Side-chain substitutions in a minibinder against a bacterial MIP18 family-like protein

A surface that mixes acidic side chains, hydrophobic patches and exposed backbone poses a problem of compensation: a binder that covers it displaces water and must offer the buried polar groups new partners. The site studied here, on a bacterial MIP18 family-like domain-containing protein, presented this mixture across a helix, a strand and neighbouring loops.

The target sequence was: MASGTDTPNSAWREAVVSALLDSPDIVQVLRLTIVEDSDSKTLVVAASVACVDTLPTHVLAGALRDAKRRVEEVVGQSTVYLEPDLVRDPDRDEPATDVIVIKASD

The starting minibinder, 84 residues long, was: NDNEPHPFTEKQFQRVRKILRKIFKKEIAKYPGFSKREKRRIFEIKMPKARQLMEMGMSPRKVIRISKGRIKRNIPKYWKRKNQ

Folding the sequences together gives this model.
């Protein structure tokens, strides 16, 4: 509890979201989970992103690959999972974007 | 204050949006062949990104700087795809 949730974790969130949004084809980050393995110093980054809805499949695949590489360049040693998804239903549901950073340590 | 989270307001976002629209119009004019509908759609892709950054607490100045760079880098990519 002590200091694992301060500004450095917020900086990872900001850096990862910004790296994802650098893509010409990603419109929004819908969910983001960042887990840090304190032993290996490796990050697991899992994100759902909304993409431009008229992309051919091969453009989408390239966009996700490029976005994964951008995240890896920003955060260093990491495992990055990206999935495309539709823009969240605008009804009265939860906020469109959740960014959660959790330190995985005792 | 620049390193502190900035509270989001709709008014500040609309100000940022106006600035980015001017930047976008200037940049996309360099590339012939975009229809009015295409220009509107490309701009619409950029504004949710800027909004999301502001909602996360990023300052308007930083959002404008980042978004300007994205506009400059991404319009040529859209143009190339269109003209393949």
């Amino acid at each position: 509890m002590a200091s694992g949730t301060d500004t450095p974790n917020s900086a990872w969130r900001e850096a990862v979201v910004s790296a994802l949004l650098d893509s010409p084809d990603i419109v929004q980050v819908l969910r983001l989970t960042i887990v840090e393995d304190s032993d290996s110093k490796t990050l697991v980054v899992a994100a759902s992103v909304a993409c431009v809805d008229t992309l051919p499949t091969h453009v989408l695949a390239g966009a996700l690959r490029d976005a994964k590489r951008r995240v890896e360049e920003v955060v260093g040693q990491s495992t990055v999972y990206l999935e495309p998804d539709l823009v969240r239903d605008p009804d009265r549901d939860e906020p469109a974007t959740d960014v959660i950073v959790i330190k995985a340590s005792d | 204050n620049d390193n502190e989270p900035h509270p989001f307001t709709e008014k500040q976002f609309q100000r940022v949006r106006k600035i980015l629209r001017k930047i976008f119009k200037k940049e996309i004019a360099k590339y012939p062949g975009f229809s009015k509908r295409e220009k509107r759609r490309i701009f619409e892709i950029k504004m949710p990104k800027a909004r999301q950054l502001m909602e996360m607490g990023m300052s308007p100045r930083k959002v404008i700087r980042i978004s300007k760079g994205r506009i400059k880098r991404n319009i040529p990519k859209y143009w190339k795809r269109k003209n393949q």

All structures were computed, and every statement about binding came from a prediction rather than a measurement. Each variant carried substitutions in the binder and was built from, and compared with, the best design so far.

The first substitution, M56->A in binder helix 2, was predicted to improve binding. Methionine had rested against target R13, E14 and V17, and alanine kept R13 and V17. Binder P5, L53 and K77 gained contacts while I45, P48 and R70 lost some packing, suggesting that the smaller side chain let the binder settle differently against the target helix. A56 was carried forward.

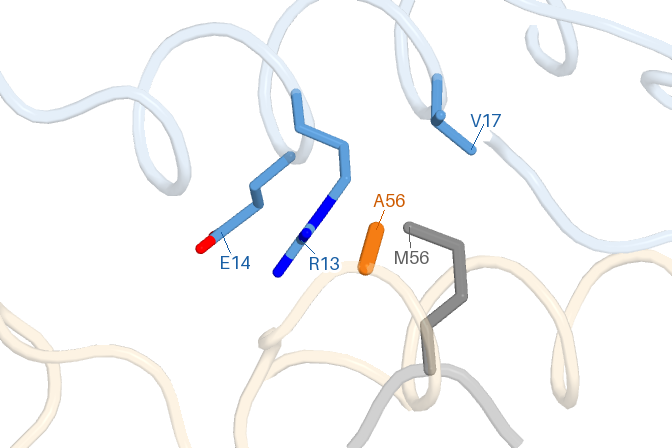
M56->A is shown beside target R13, E14 and V17, with the old side chain gray, the new one orange and target residues blue. These views use one predicted model apiece and draw its polar contacts as dashes; some don't hold up in repeat predictions, and the text doesn't count them.

With G57->S, in the loop after binder helix 2, predicted affinity decreased. Glycine had only grazed target R13 and E14, and serine made similarly faint contact with these and S10. Binder P5 lost its contact with target S10, so the added side chain may have disturbed nearby packing while offering little in return.

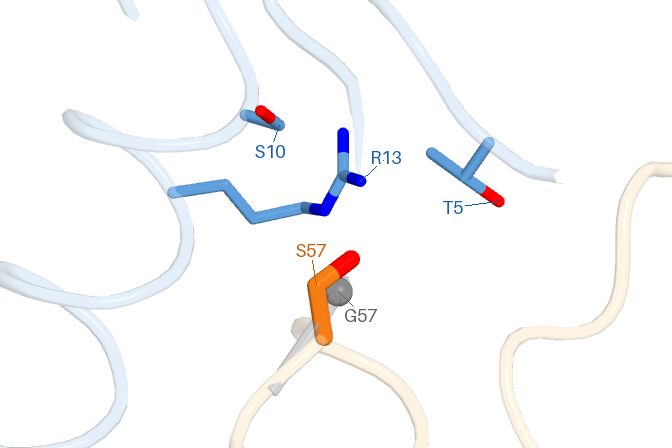
G57->S is shown near target T5, S10 and R13.

Combining L53->S in helix 2 with M58->R in the loop had a strongly negative predicted effect. Leucine had covered target V17, S18 and L21, whereas serine found no lasting partner. Arginine formed a salt bridge with target E14, but binder K62 lost its own bridge to that residue, and the binder shifted. Loss of hydrophobic cover was a plausible cause, although neither substitution was tested alone.

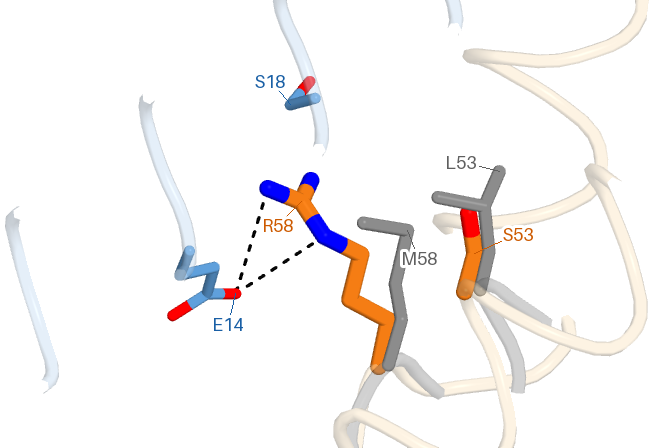
L53->S and M58->R appear with target E14 and S18, with the old binder laid onto the new pose.

The pair M58->F and K62->F, in the loop and helix 3, underperformed badly in silico. Both original residues had engaged target E14, methionine by packing and lysine through a salt bridge. The variant could not be placed reliably on the target, leaving its contacts unknown, but two aromatic rings would offer a carboxylate no complementary charge.

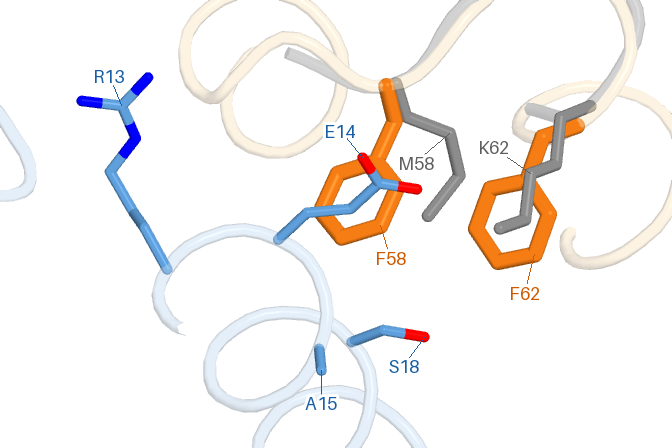
M58->F and K62->F are laid onto the earlier pose beside target R13, E14, A15 and S18.

Q52->F in helix 2, together with R70->F in helix 3, was predicted to impair binding severely. Glutamine had hydrogen-bonded to the backbone of target V29, while arginine had hydrogen-bonded to target S18 and formed a salt bridge with D22. In a shifted pose, binder F52 lay against target V29 and T97, and binder F70 against target S18, L21 and D22. Packing apparently did not repay the lost polar bonds, though the cost could not be divided between the positions.

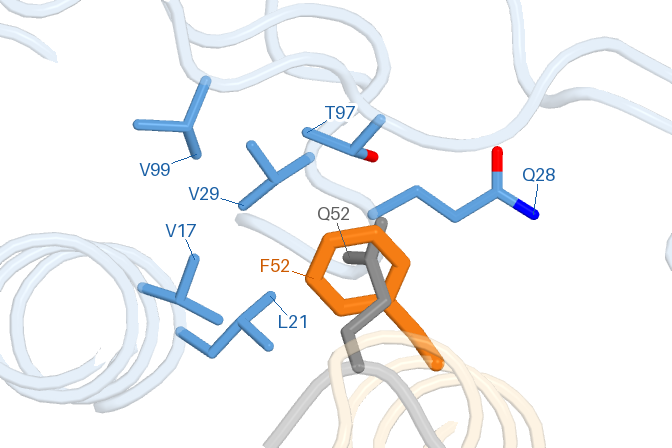
Q52->F is shown among target V17, L21, Q28, V29 and T97.

When R70->W was made alone, predicted affinity fell sharply. The substitution removed the guanidinium group that had engaged target S18 and D22, and no dependable bound arrangement emerged. In this background, the bulky neutral ring seemed unable to replace those interactions.

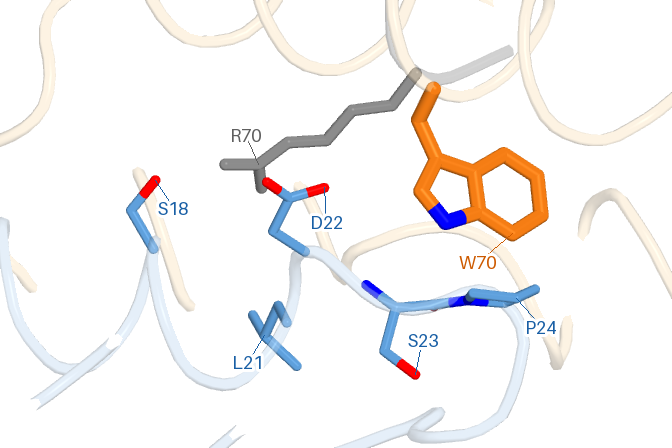
R70->W is laid onto the earlier pose near target S18, L21 and D22.

K49->F, in helix 2, was predicted to diminish binding greatly. Lysine had hydrogen-bonded to the backbone of target L21, S23 and I26 while lying against L21 and V27. The variant's placement was uncertain. An ammonium group can donate hydrogen bonds to several carbonyls at once, and the inability of a phenyl ring to do so probably mattered.

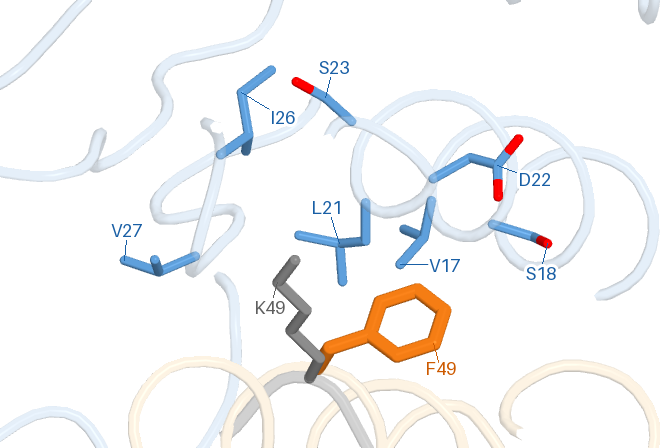
K49->F is shown with target L21, S23, I26 and V27.

For N74->K in helix 3, the predicted effect was strongly negative. Asparagine had sat against target P24, and the lysine variant had no well-defined pose. The contacts did not explain why, but extra positive charge near the target's acidic loop was evidently no assurance of a gain.

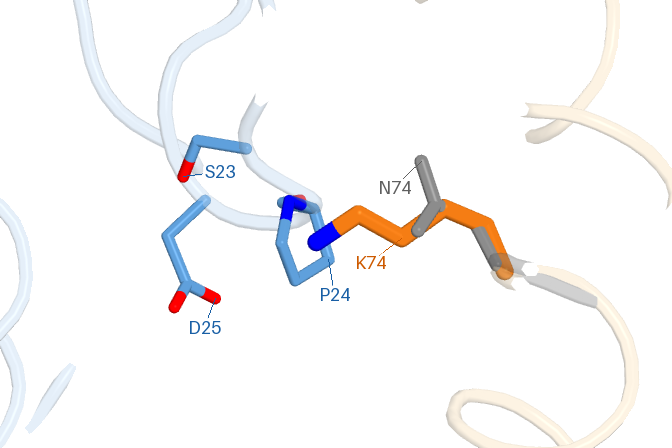
N74->K is laid onto the earlier pose beside target S23, P24 and D25.

A56->D caused a large decrease in predicted affinity. Alanine had fitted against target R13 and V17, and with aspartate the complex could not be modelled with confidence. Although target R13 offered an opposite charge, a carboxylate was probably costly to accommodate beside hydrophobic V17 and acidic E14.

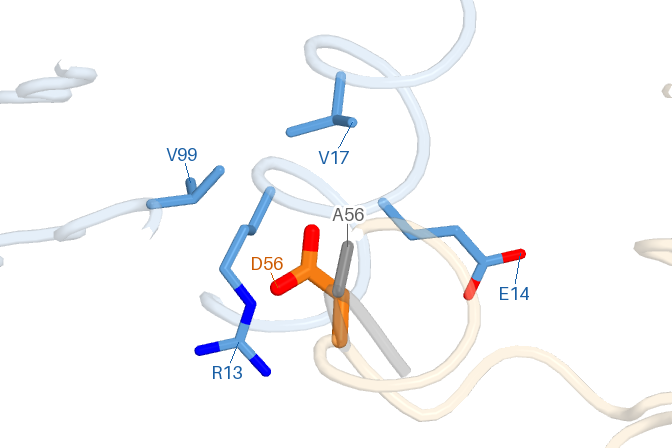
A56->D is laid onto the earlier pose near target R13, E14 and V17.

The helix 3 variant Y78->F underperformed in silico. The ring still packed against target P24, but the hydrogen bond to that residue's backbone disappeared. Since the two side chains differ only by a hydroxyl, the comparison pointed to a useful role for this bond.

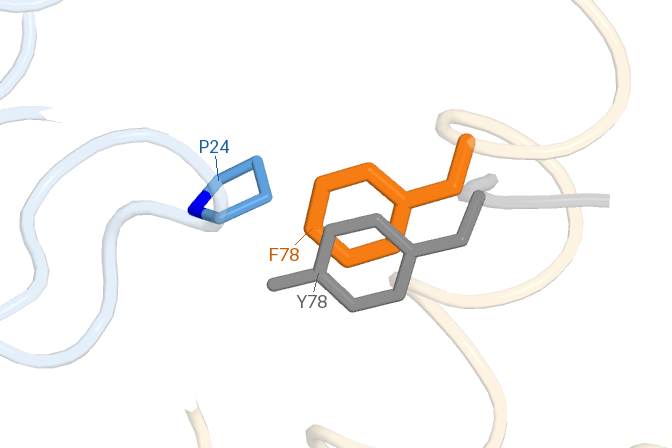
Y78->F is shown against target P24.

Pairing K49->Y with R70->K was predicted to impair binding greatly. The original lysine had held the target backbone at L21, S23 and I26, and the arginine had engaged target S18 and D22. No trustworthy pose was found for the variant. Tyrosine probably could not reproduce the ammonium group's bonds, as with phenylalanine, although the shorter cation at binder position 70 may also have contributed.

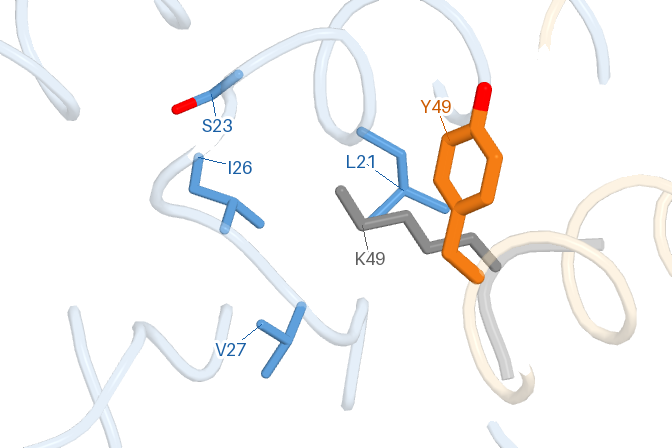
K49->Y is shown beside target L21, S23, I26 and V27.

P48->R and Q52->N, both in helix 2, were together predicted to boost binding. Proline had scarcely reached target V27, whereas arginine lay along V27 and Q28 of the target strand. The shorter asparagine preserved the backbone hydrogen bond to target V29 and packed against L21 and V29, where glutamine had met Q28 and V29. Binder K77 lost contact with target P24. A closer fit to the strand may have accounted for the gain, but neither substitution could be credited separately. Both were retained alongside A56.

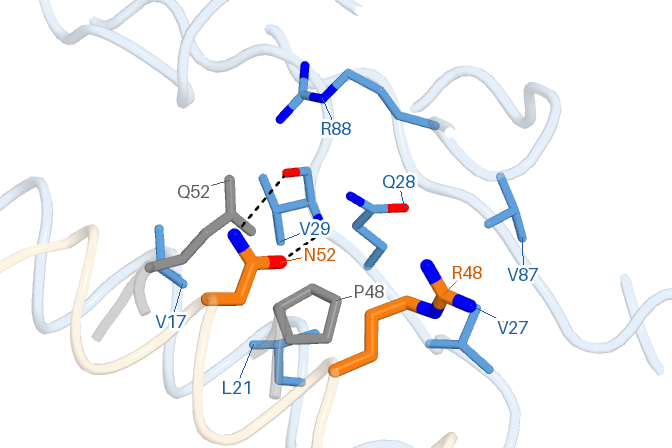
P48->R and Q52->N are shown with target L21, V27, Q28, V29 and V87.

R70->W, made on the design now carrying R48 and N52, increased predicted affinity. Tryptophan gave up arginine's salt bridge with target D22 and hydrogen bonds to S18, but covered S18, L21 and D22 and hydrogen-bonded to D22. The same substitution had been strongly unfavourable earlier, so the changes in helix 2 may have seated the binder in a way that accommodated the indole. W70 was carried forward.

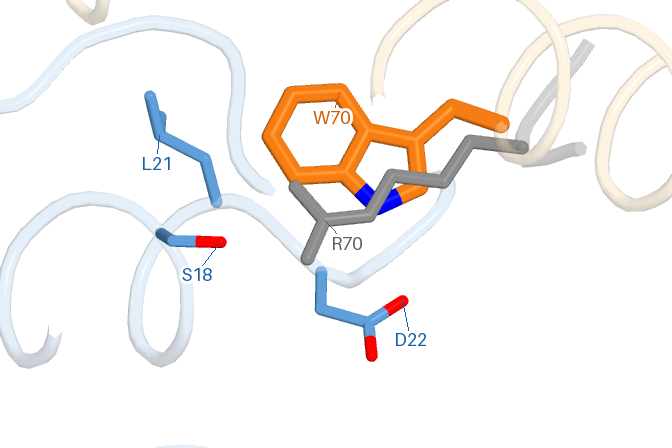
R70->W is shown against target S18, L21 and D22.

The reversion A56->M had a large negative predicted effect. Methionine still met target R13 and V17, but alanine's backbone hydrogen bond to R13 was lost. Binder R48 and N52 lost some packing, while I66, W70 and N74 gained contacts with target S18 or D22. The larger side chain seemed to ease helix 2 away from its close fit.

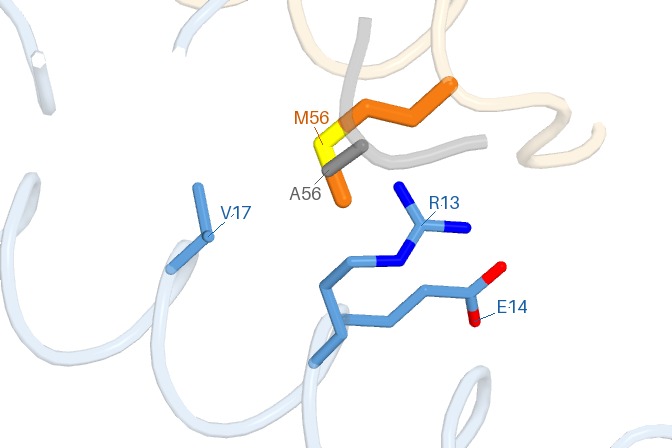
A56->M is shown beside target R13, E14 and V17.

R41->Y, earlier in helix 2, left predicted affinity essentially unchanged. Arginine had by now only brushed target V52 and D53, and tyrosine hydrogen-bonded to the backbone of D53. A bond at the rim, where water competes freely, may have been worth little. The substitution was not kept.

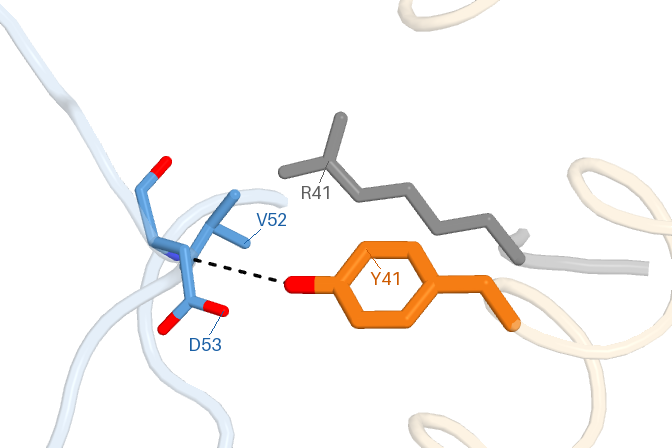
R41->Y is shown near target V52 and D53.

Two charge reversals in helix 2, K49->D and E55->K, were predicted to diminish binding severely. The binder took a different pose, without lysine's bonds to the backbone of target L21 and S23. Aspartate instead hydrogen-bonded to target S18, close to the like charge of D22. Binder position 55 stayed marginal, grazing target A96 before and A11 after, which made position 49 the likelier cause, though it was not isolated.

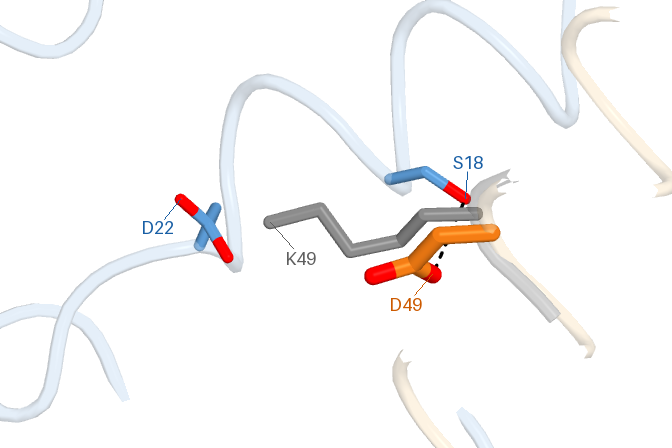
K49->D appears with target S18 and D22, with the old binder laid onto the new pose.

N52->R markedly underperformed the best design so far in silico. Asparagine had nestled among target L21, Q28 and V29 and bonded to the V29 backbone, whereas arginine only skimmed target P95. The binder shifted, and its W70 lost the hydrogen bond to target D22. The long, charged side chain apparently did not fit where the amide had.

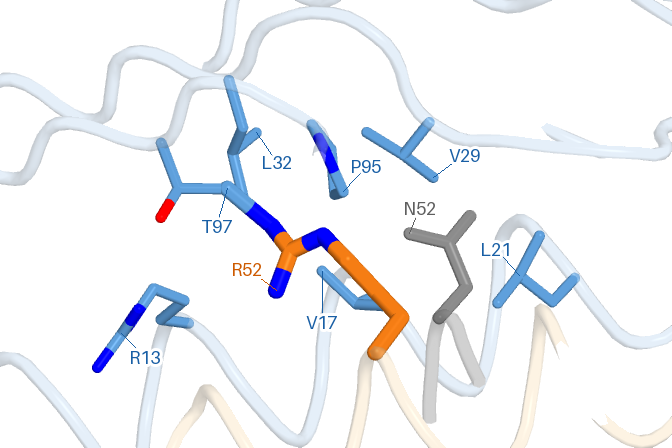
N52->R is shown among target V17, L21, V29 and P95.

With K49->R, predicted affinity decreased. In a different pose, arginine kept the backbone hydrogen bond to target L21 and added a salt bridge with D22, but lost the bond to S23 and the contact with V27. The penalty was milder than for the other variants at this position, suggesting that positive charge helped but that lysine's geometry also mattered.

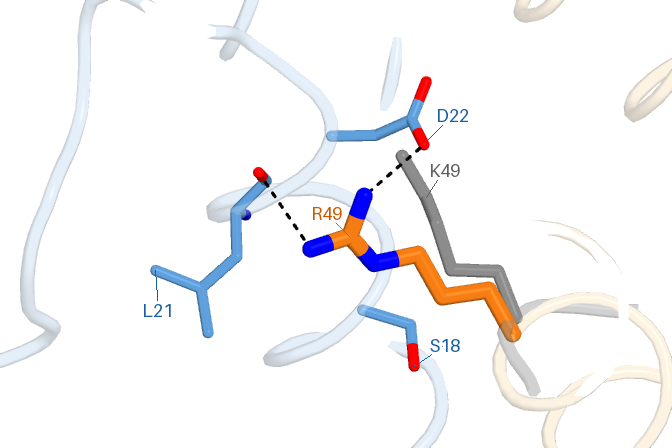
K49->R appears with target S18, L21 and D22, with the old binder laid onto the new pose.

The best design overall combined P48->R, Q52->N, M56->A and R70->W. It far outperformed the starting design in silico, with a confidently predicted interface.

Its sequence was: NDNEPHPFTEKQFQRVRKILRKIFKKEIAKYPGFSKREKRRIFEIKMRKARNLMEAGMSPRKVIRISKGWIKRNIPKYWKRKNQ

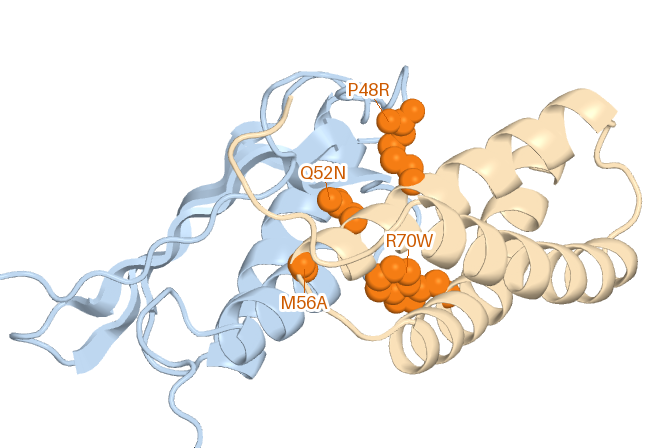
The final complex is shown with the target pale blue, the binder pale orange and the side chains that differ from the start as orange spheres.

Taken together, the predictions favoured a binder that satisfied the target's exposed backbone while fitting closely around its L21. In binder helix 2, this meant lysine at 49 for the backbone of target L21 and S23, an amide at 52 for target V29, hydrophobic leucine at 53, and small, neutral alanine at 56 against target R13 and V17. Asparagine at 52 was favoured jointly with arginine at 48, which lay along the target strand. In helix 3, tryptophan at 70 was preferred only once that pair was present, and asparagine at 74 and tyrosine at 78 suited target P24. Binder K62, R73 and R81 paired with target E14, D22 and D25, respectively, although none was tested alone. The predictions argued against replacing K49, placing large side chains at 52, adding bulk or negative charge at 56, giving up G57 or the Y78 hydroxyl, and assuming that extra positive charge would help.